# Editing a minibinder against archaeal Spt5

The starting design is a 66-residue minibinder modelled against the archaeal transcription elongation factor Spt5. All structures and binding outcomes here are computed, not measured.

Target sequence: MVDETGTQEQAEQAEEKSKPEENKGSMIFSLRTTANREDQVVDFLAASAKKKKLEIYSVIRPHGMRSYIFIEAANRIEAETAAFEVPYARGVLPEPVPYEEIEHMVETVKKEINIQKGDIAEIISGPFKREKCKITKVDKEKEEVVVELLEAAVPIPITLKIDSLKVIRREEGE

Starting design: QRYSLAERIKELIEEVREDGSKGVIRIEKDDGSREVIKSKGGWLIVDIYEEDGRVLYVVDVYEKEQ

Here is the predicted structure of the unmutated complex.
Amino acid sequence: MVDETGTQEQAEQAEEKSKPEENKGSMIFSLRTTANREDQVVDFLAASAKKKKLEIYSVIRPHGMRSYIFIEAANRIEAETAAFEVPYARGVLPEPVPYEEIEHMVETVKKEINIQKGDIAEIISGPFKREKCKITKVDKEKEEVVVELLEAAVPIPITLKIDSLKVIRREEGE
Amino acid sequence: QRYSLAERIKELIEEVREDGSKGVIRIEKDDGSREVIKSKGGWLIVDIYEEDGRVLYVVDVYEKEQ
């Protein structure tokens, strides 16, 4: 049996040398669904991807949006195959979704809920960036904390916004 | 420098496991696990399925009401 066309092999090799910015990629697609069936479609997609061993990396179900979910896959064909014959799935839209449009959905809250008096934190913004400090007071109404720098010889209180800190160690076990 | 969404989700889960303060509940399931995470916009429920070296993240995104 003869080999594949050498033209594709040559084009691939040349593309490797000058490969563009897509060197590690997944693509995100919108999948239209029957309204109010998004949860069922998500379940069927997950089962389809597992059964067919598809390169589907994530499925995003935004509860603030009707009739659409997002599929992250290696390419369009993988996404389309996952959605094939899935009940209530109405088709993978042709345009990929930019990562930037989805990114905000998977960002977490900066750690203000878990900041307590006595915690050890690192300052992540402002003039004291990278300094470690101890929380001495929490003002939950203003979302501010009073801290003292660990390296300071004198306890100088500094007031910071909670979102300027990352807790490194809790004082209380558990 | 392109990130996949799944890699971002994996990083979130690792942060939650290291810092406990962001994760609320971890639940074992029949064929995977579930993490409930406080997100910037509300809540995430992440189901994690692993099989044959493949990992699939199924993410329910609940947005903060006004």

The binder's fourth strand pairs with a target strand, with binder Tyr57, Val59 and Val61 making backbone hydrogen bonds along target Tyr57 to His63. On the binder's helix, Leu5 sits among target Ile28, Ile60, Tyr99, Ile102 and Val106. Each round applies three swaps to the incumbent, the best design so far.

## Round 1: E51Q, V58P, D60S

This variant should bind far less tightly than the starting design. No reliable pose emerges. Binder Val58, which grazed target Val42 and Ala46, lies within the pairing strand. Proline lacks a backbone amide hydrogen and plausibly distorts that strand, although the other swaps may contribute.

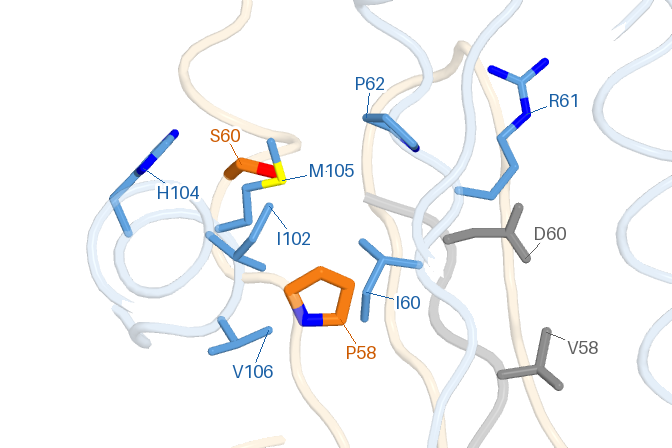
D60S and V58P overlaid on the earlier pose near target Ile60, Arg61 and Pro62, with old side chains gray, new ones orange and target residues blue. Dashes in these pictures mark polar contacts in a single prediction; a bond that most other predictions lack is treated as absent in the text.

## Round 2: R2G, D52E, L56K

Under these swaps, predicted affinity falls sharply. The model cannot place the binder with confidence. Its Leu56 lay against target Ala46, Ile56, Tyr57 and Ser58, a largely nonpolar site that probably suits lysine poorly. D52E also lengthens the partner of target Lys53.

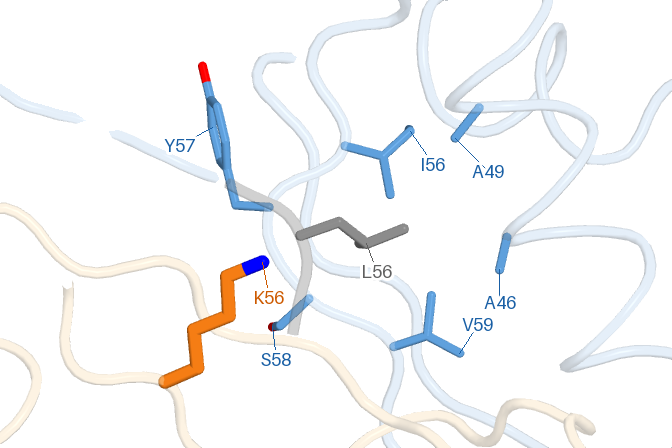
L56K overlaid on the earlier pose near target Ala46, Ile56 and Tyr57.

## Round 3: Y3E, W43K, D60H

On this prediction, these swaps make binding stronger, and the variant becomes the incumbent. Binder Asp60 sat near the like-charged target Asp39. His60 removes that repulsion, keeps the hydrogen bond to target His63 and adds packing on Arg61, a plausible source of the gain. Binder Glu3 and Lys43 make only glancing contacts. The pose shifts, pairing binder Arg8 with target Glu107 and moving binder Leu44 from target Val106 to Val109.

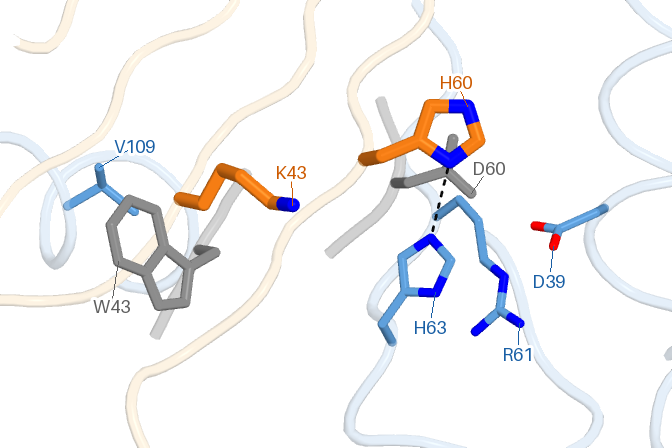
D60H and W43K with target Asp39, Arg61, His63 and Val109.

## Round 4: I9T, G41D, Y57H

Relative to the incumbent, this variant is predicted to bind worse. Binder His57 preserves the strand's backbone bonds, but the helix's more polar Thr9 loses light contacts with target Ser58 and Ile60. In the shifted pose, binder Leu12 and Leu44 leave target Lys110 and Val109, suggesting poorer packing.

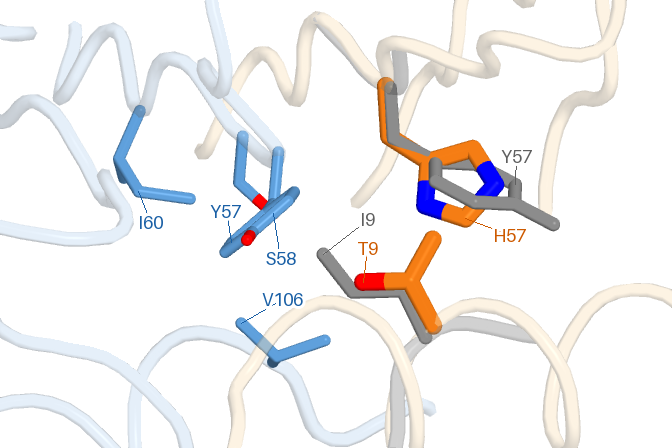
Y57H and I9T with target Tyr57, Ser58, Ile60 and Val106.

## Round 5: E15Y, R54E, Y57Q

With these swaps, modelled binding appears greatly diminished. No dependable pose remains. E15Y removes the charge that paired with target Lys110, and Y57Q takes an aromatic ring from the pairing strand. R54E might have suited nearby target Lys53, but no benefit shows in this combination.

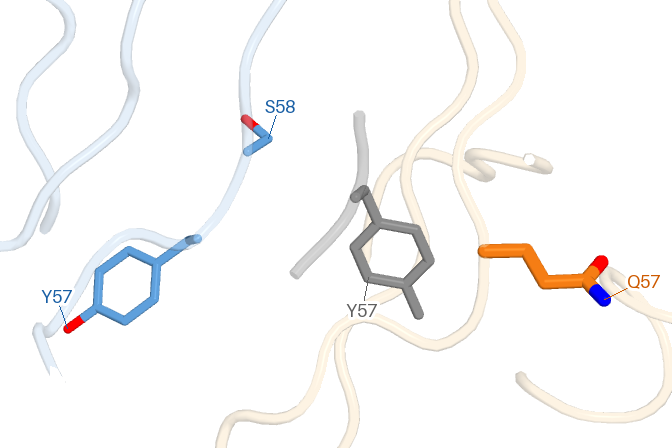
Y57Q overlaid on the earlier pose beside target Tyr57 and Ser58.

## Round 6: R54N, V61P, E63M

For this variant, predicted binding deteriorates severely. Binder Pro61 still touches target Met105 but loses valine's backbone bonds to Arg61 and His63, which probably loosens the strand pairing. Binder Asn54 leaves target Lys53, while binder Met63 gains contact with target His63.

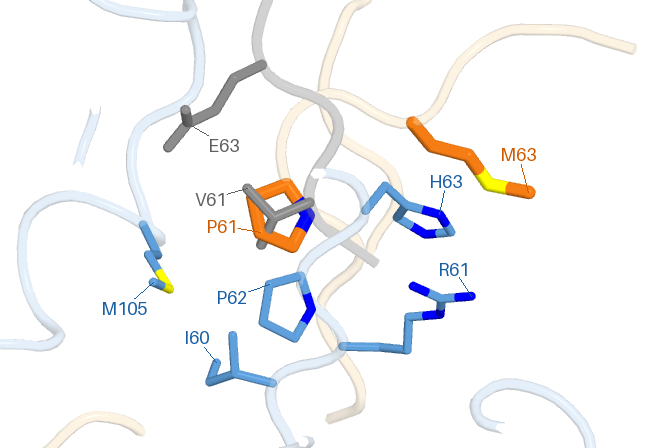
V61P and E63M with target Arg61, His63 and Met105.

## Round 7: E7D, L44K, Y57H

This variant should bind much less tightly than the incumbent. Binder Lys44 lies against target Val106 instead of Val109, bringing charge to a hydrophobic surface. Binder His57 again keeps its backbone bonds, but binder Arg8 loses its salt bridge to target Glu107 as the pose moves.

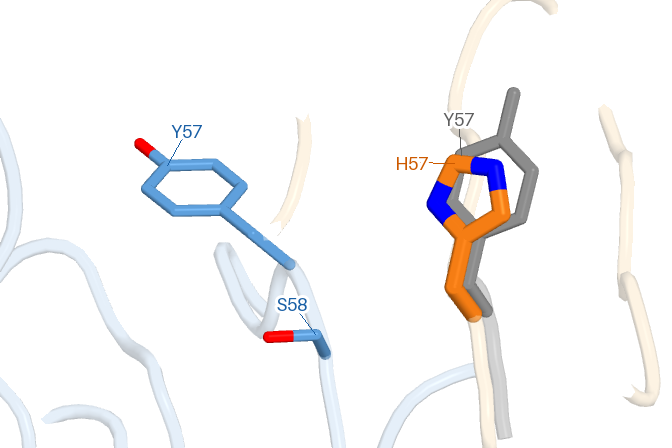
Y57H beside target Tyr57 and Ser58.

## Round 8: V55F, V58A, V59A

Under these swaps, computed affinity drops steeply. The binder has no convincing placement. All three alter the pairing strand, where binder Val59 rested on target Ile60. Alanine offers less surface and favors strands less than valine, so both packing and strand stability may suffer.

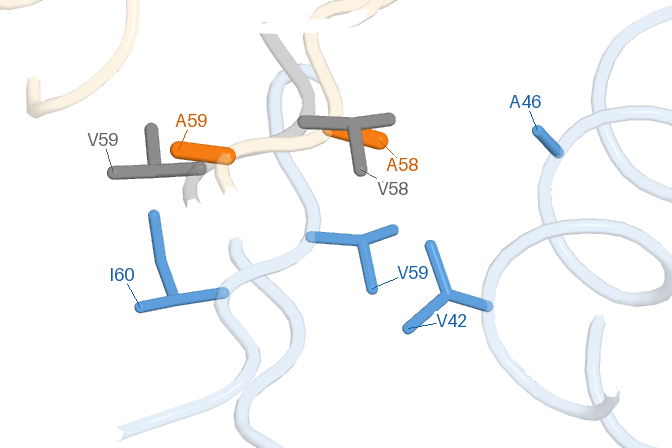
V59A and V58A with target Val42, Ala46, Val59 and Ile60.

## Round 9: S39Y, L44V, V59Q

On this prediction, binding becomes weaker. Binder Tyr39 loses serine's hydrogen bond to the backbone of target Val109, which the shorter binder Val44 only brushes. Binder Gln59 retains its backbone bonds but trades target Ile60 for Val106. Any of these could account for the decline.

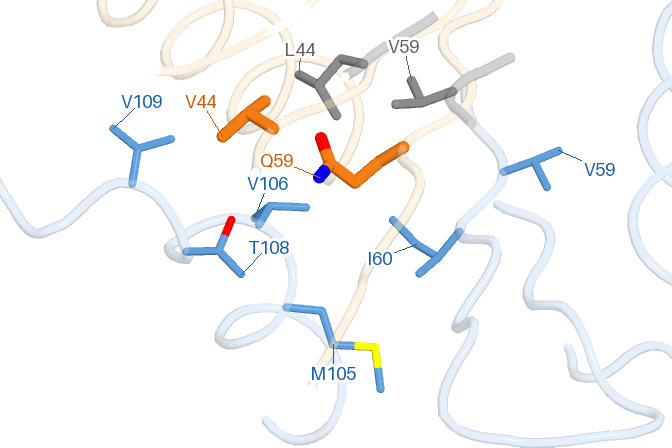
V59Q and L44V with target Ile60, Val106 and Val109.

## Round 10: S4N, R8H, L12V

Relative to the incumbent, this variant is expected to bind about the same, and it is not retained. Binder His8 exchanges salt bridges with target Glu103 and Glu107 for packing on Val106, while binder Val12 still meets target Lys110. Those bridges appear dispensable in this combination.

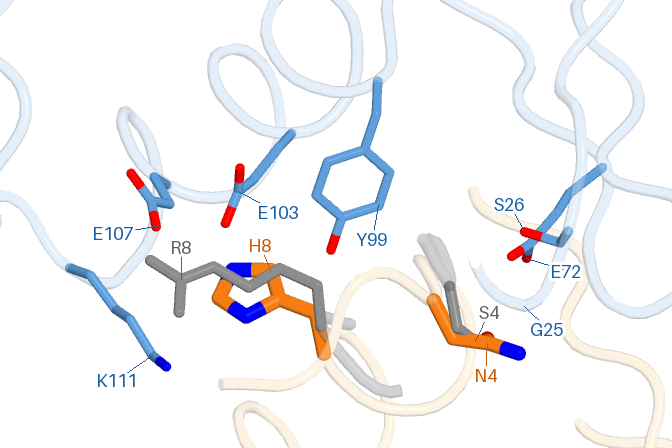
R8H and S4N with target Glu72, Tyr99, Glu103 and Glu107.

## Round 11: R2P, L5I, L44N

In the presence of these swaps, predicted binding is much reduced. Binder Ile5 keeps leucine's contacts and adds others. However, binder Pro2 leaves target Tyr99, and polar binder Asn44 leaves target Val109. These losses may matter more, though isoleucine also suits a helix less well.

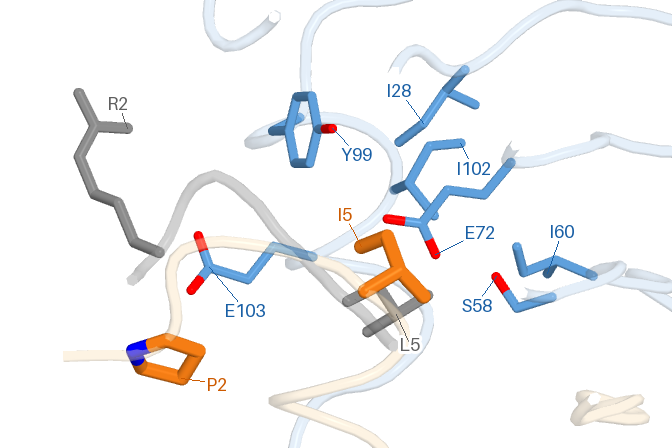
L5I and R2P with target Ile28, Ile60, Tyr99 and Ile102.

## Round 12: L5Y, R8Y, G41S

For this variant, modelled binding worsens. Binder Tyr5 reaches target Val106 but loses Ile28, and its rigid ring may fit the pocket poorly. Binder Tyr8 trades its salt bridges for packing on target Lys110, though round 10 tolerated losing them.

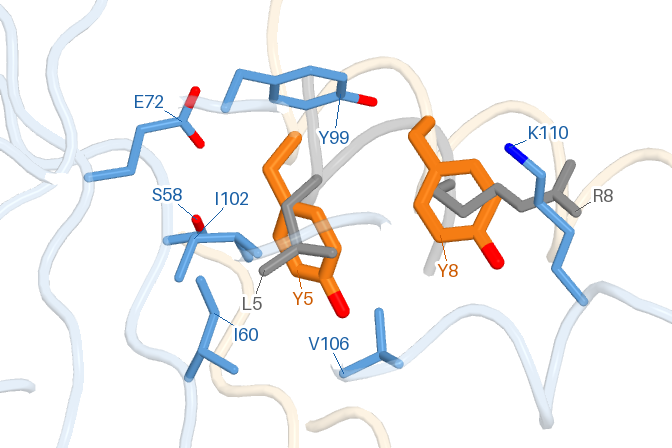
L5Y and R8Y with target Ile60, Tyr99, Val106 and Lys110.

## Round 13: D31E, S39E, E51L

This variant should bind less tightly than the incumbent. Binder Glu31 gains a salt bridge to target Lys50 while binder Leu51 gives one up. With that exchange roughly balanced, the likelier cost is S39E, which forfeits the hydrogen bond to target Val109's backbone.

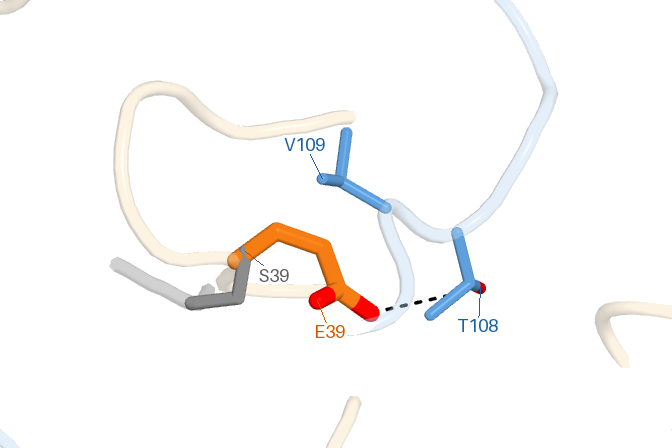
S39E near target Thr108 and Val109, with the old binder overlaid on the new pose.

## Round 14: Q1Y, S39A, V55M

Under these swaps, predicted affinity moves downward. Contacts at binder positions 1 and 55 are unchanged, but Ala39 lacks the hydroxyl that bonded to target Val109. That loss may explain the shifted pose, in which binder Leu12 and Leu44 lose packing.

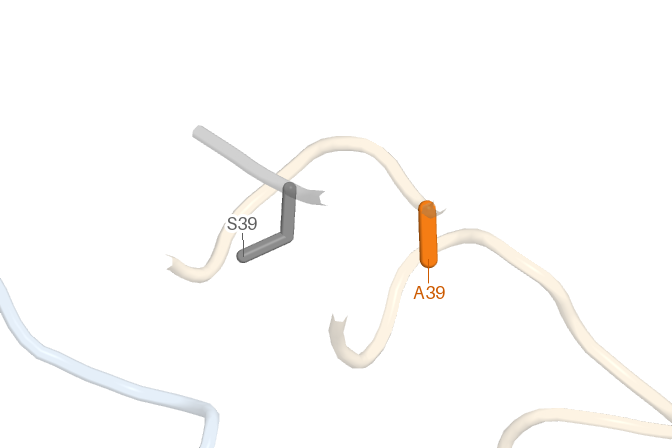
S39A, with the old binder overlaid on the new pose.

## Round 15: L5M, I25E, K29L

On this prediction, binding strengthens, and the variant becomes the incumbent. Binder Met5 keeps target Tyr99, Ile102 and the backbone bond to Glu72, exchanging Ile28 and Ile60 for Glu103. Binder Ile37 and Leu44 gain packing on target Val109 and Val106, respectively. Flexible methionine may allow a closer fit, but binder Glu25 and Leu29, which have no steady target contact, could act through the fold.

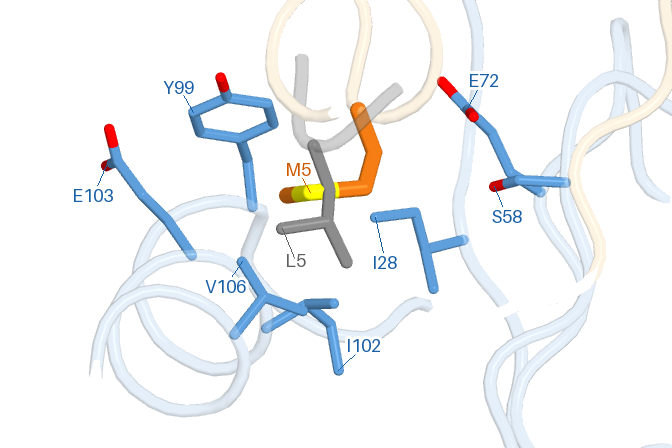
L5M with target Ile28, Glu72, Tyr99, Ile102 and Glu103.

## Round 16: K38R, K40P, E51D

Relative to the incumbent, predicted binding is about the same, so the incumbent stays. In a binder loop, Pro40 packs against target Ile113 and Ile162, whereas lysine met Glu112. Binder Asp52 loses its salt bridge to target Lys53, possibly offsetting any gain.

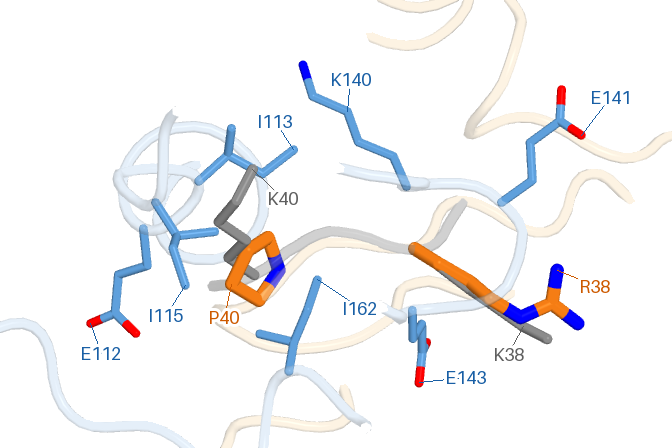
K40P and K38R near target Glu112, Ile113 and Ile162, with the old binder overlaid on the new pose.

## The resulting design

The best design comes from round 15 and carries Y3E, L5M, I25E, K29L, W43K and D60H. It is predicted to bind far better than the start, with a confidently modelled interface.

Final sequence: QRESMAERIKELIEEVREDGSKGVERIELDDGSREVIKSKGGKLIVDIYEEDGRVLYVVHVYEKEQ

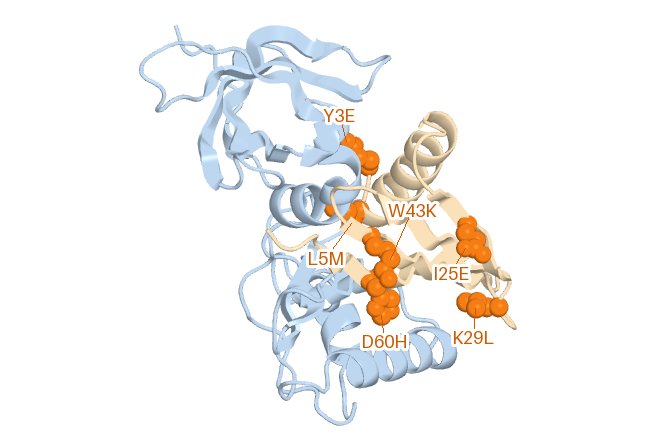
The final complex, with the target pale blue, the binder pale orange and changed side chains as orange spheres.

## What the predictions favor

Because swaps come in groups, preferences at single positions are inferences. The predictions favor an intact binder strand, with Tyr57, Val59 and Val61 pairing along target Tyr57 to His63 and hydrophobic Leu56 against target Ala46 and Ile56. At binder position 60, near target Asp39, histidine appears preferable to an acid.

Along the target's helical face, they favor methionine or leucine at binder position 5 against Tyr99 and Ile102, leucine at 44 against Val106 and Val109, and serine at 39 to bond with Val109's backbone. Binder positions 8, 12 and 40 appear more tolerant.

The changes to avoid are proline or paired alanines in the pairing strand, lysine at binder position 56, smaller or polar residues at 44, and replacement of Ser39.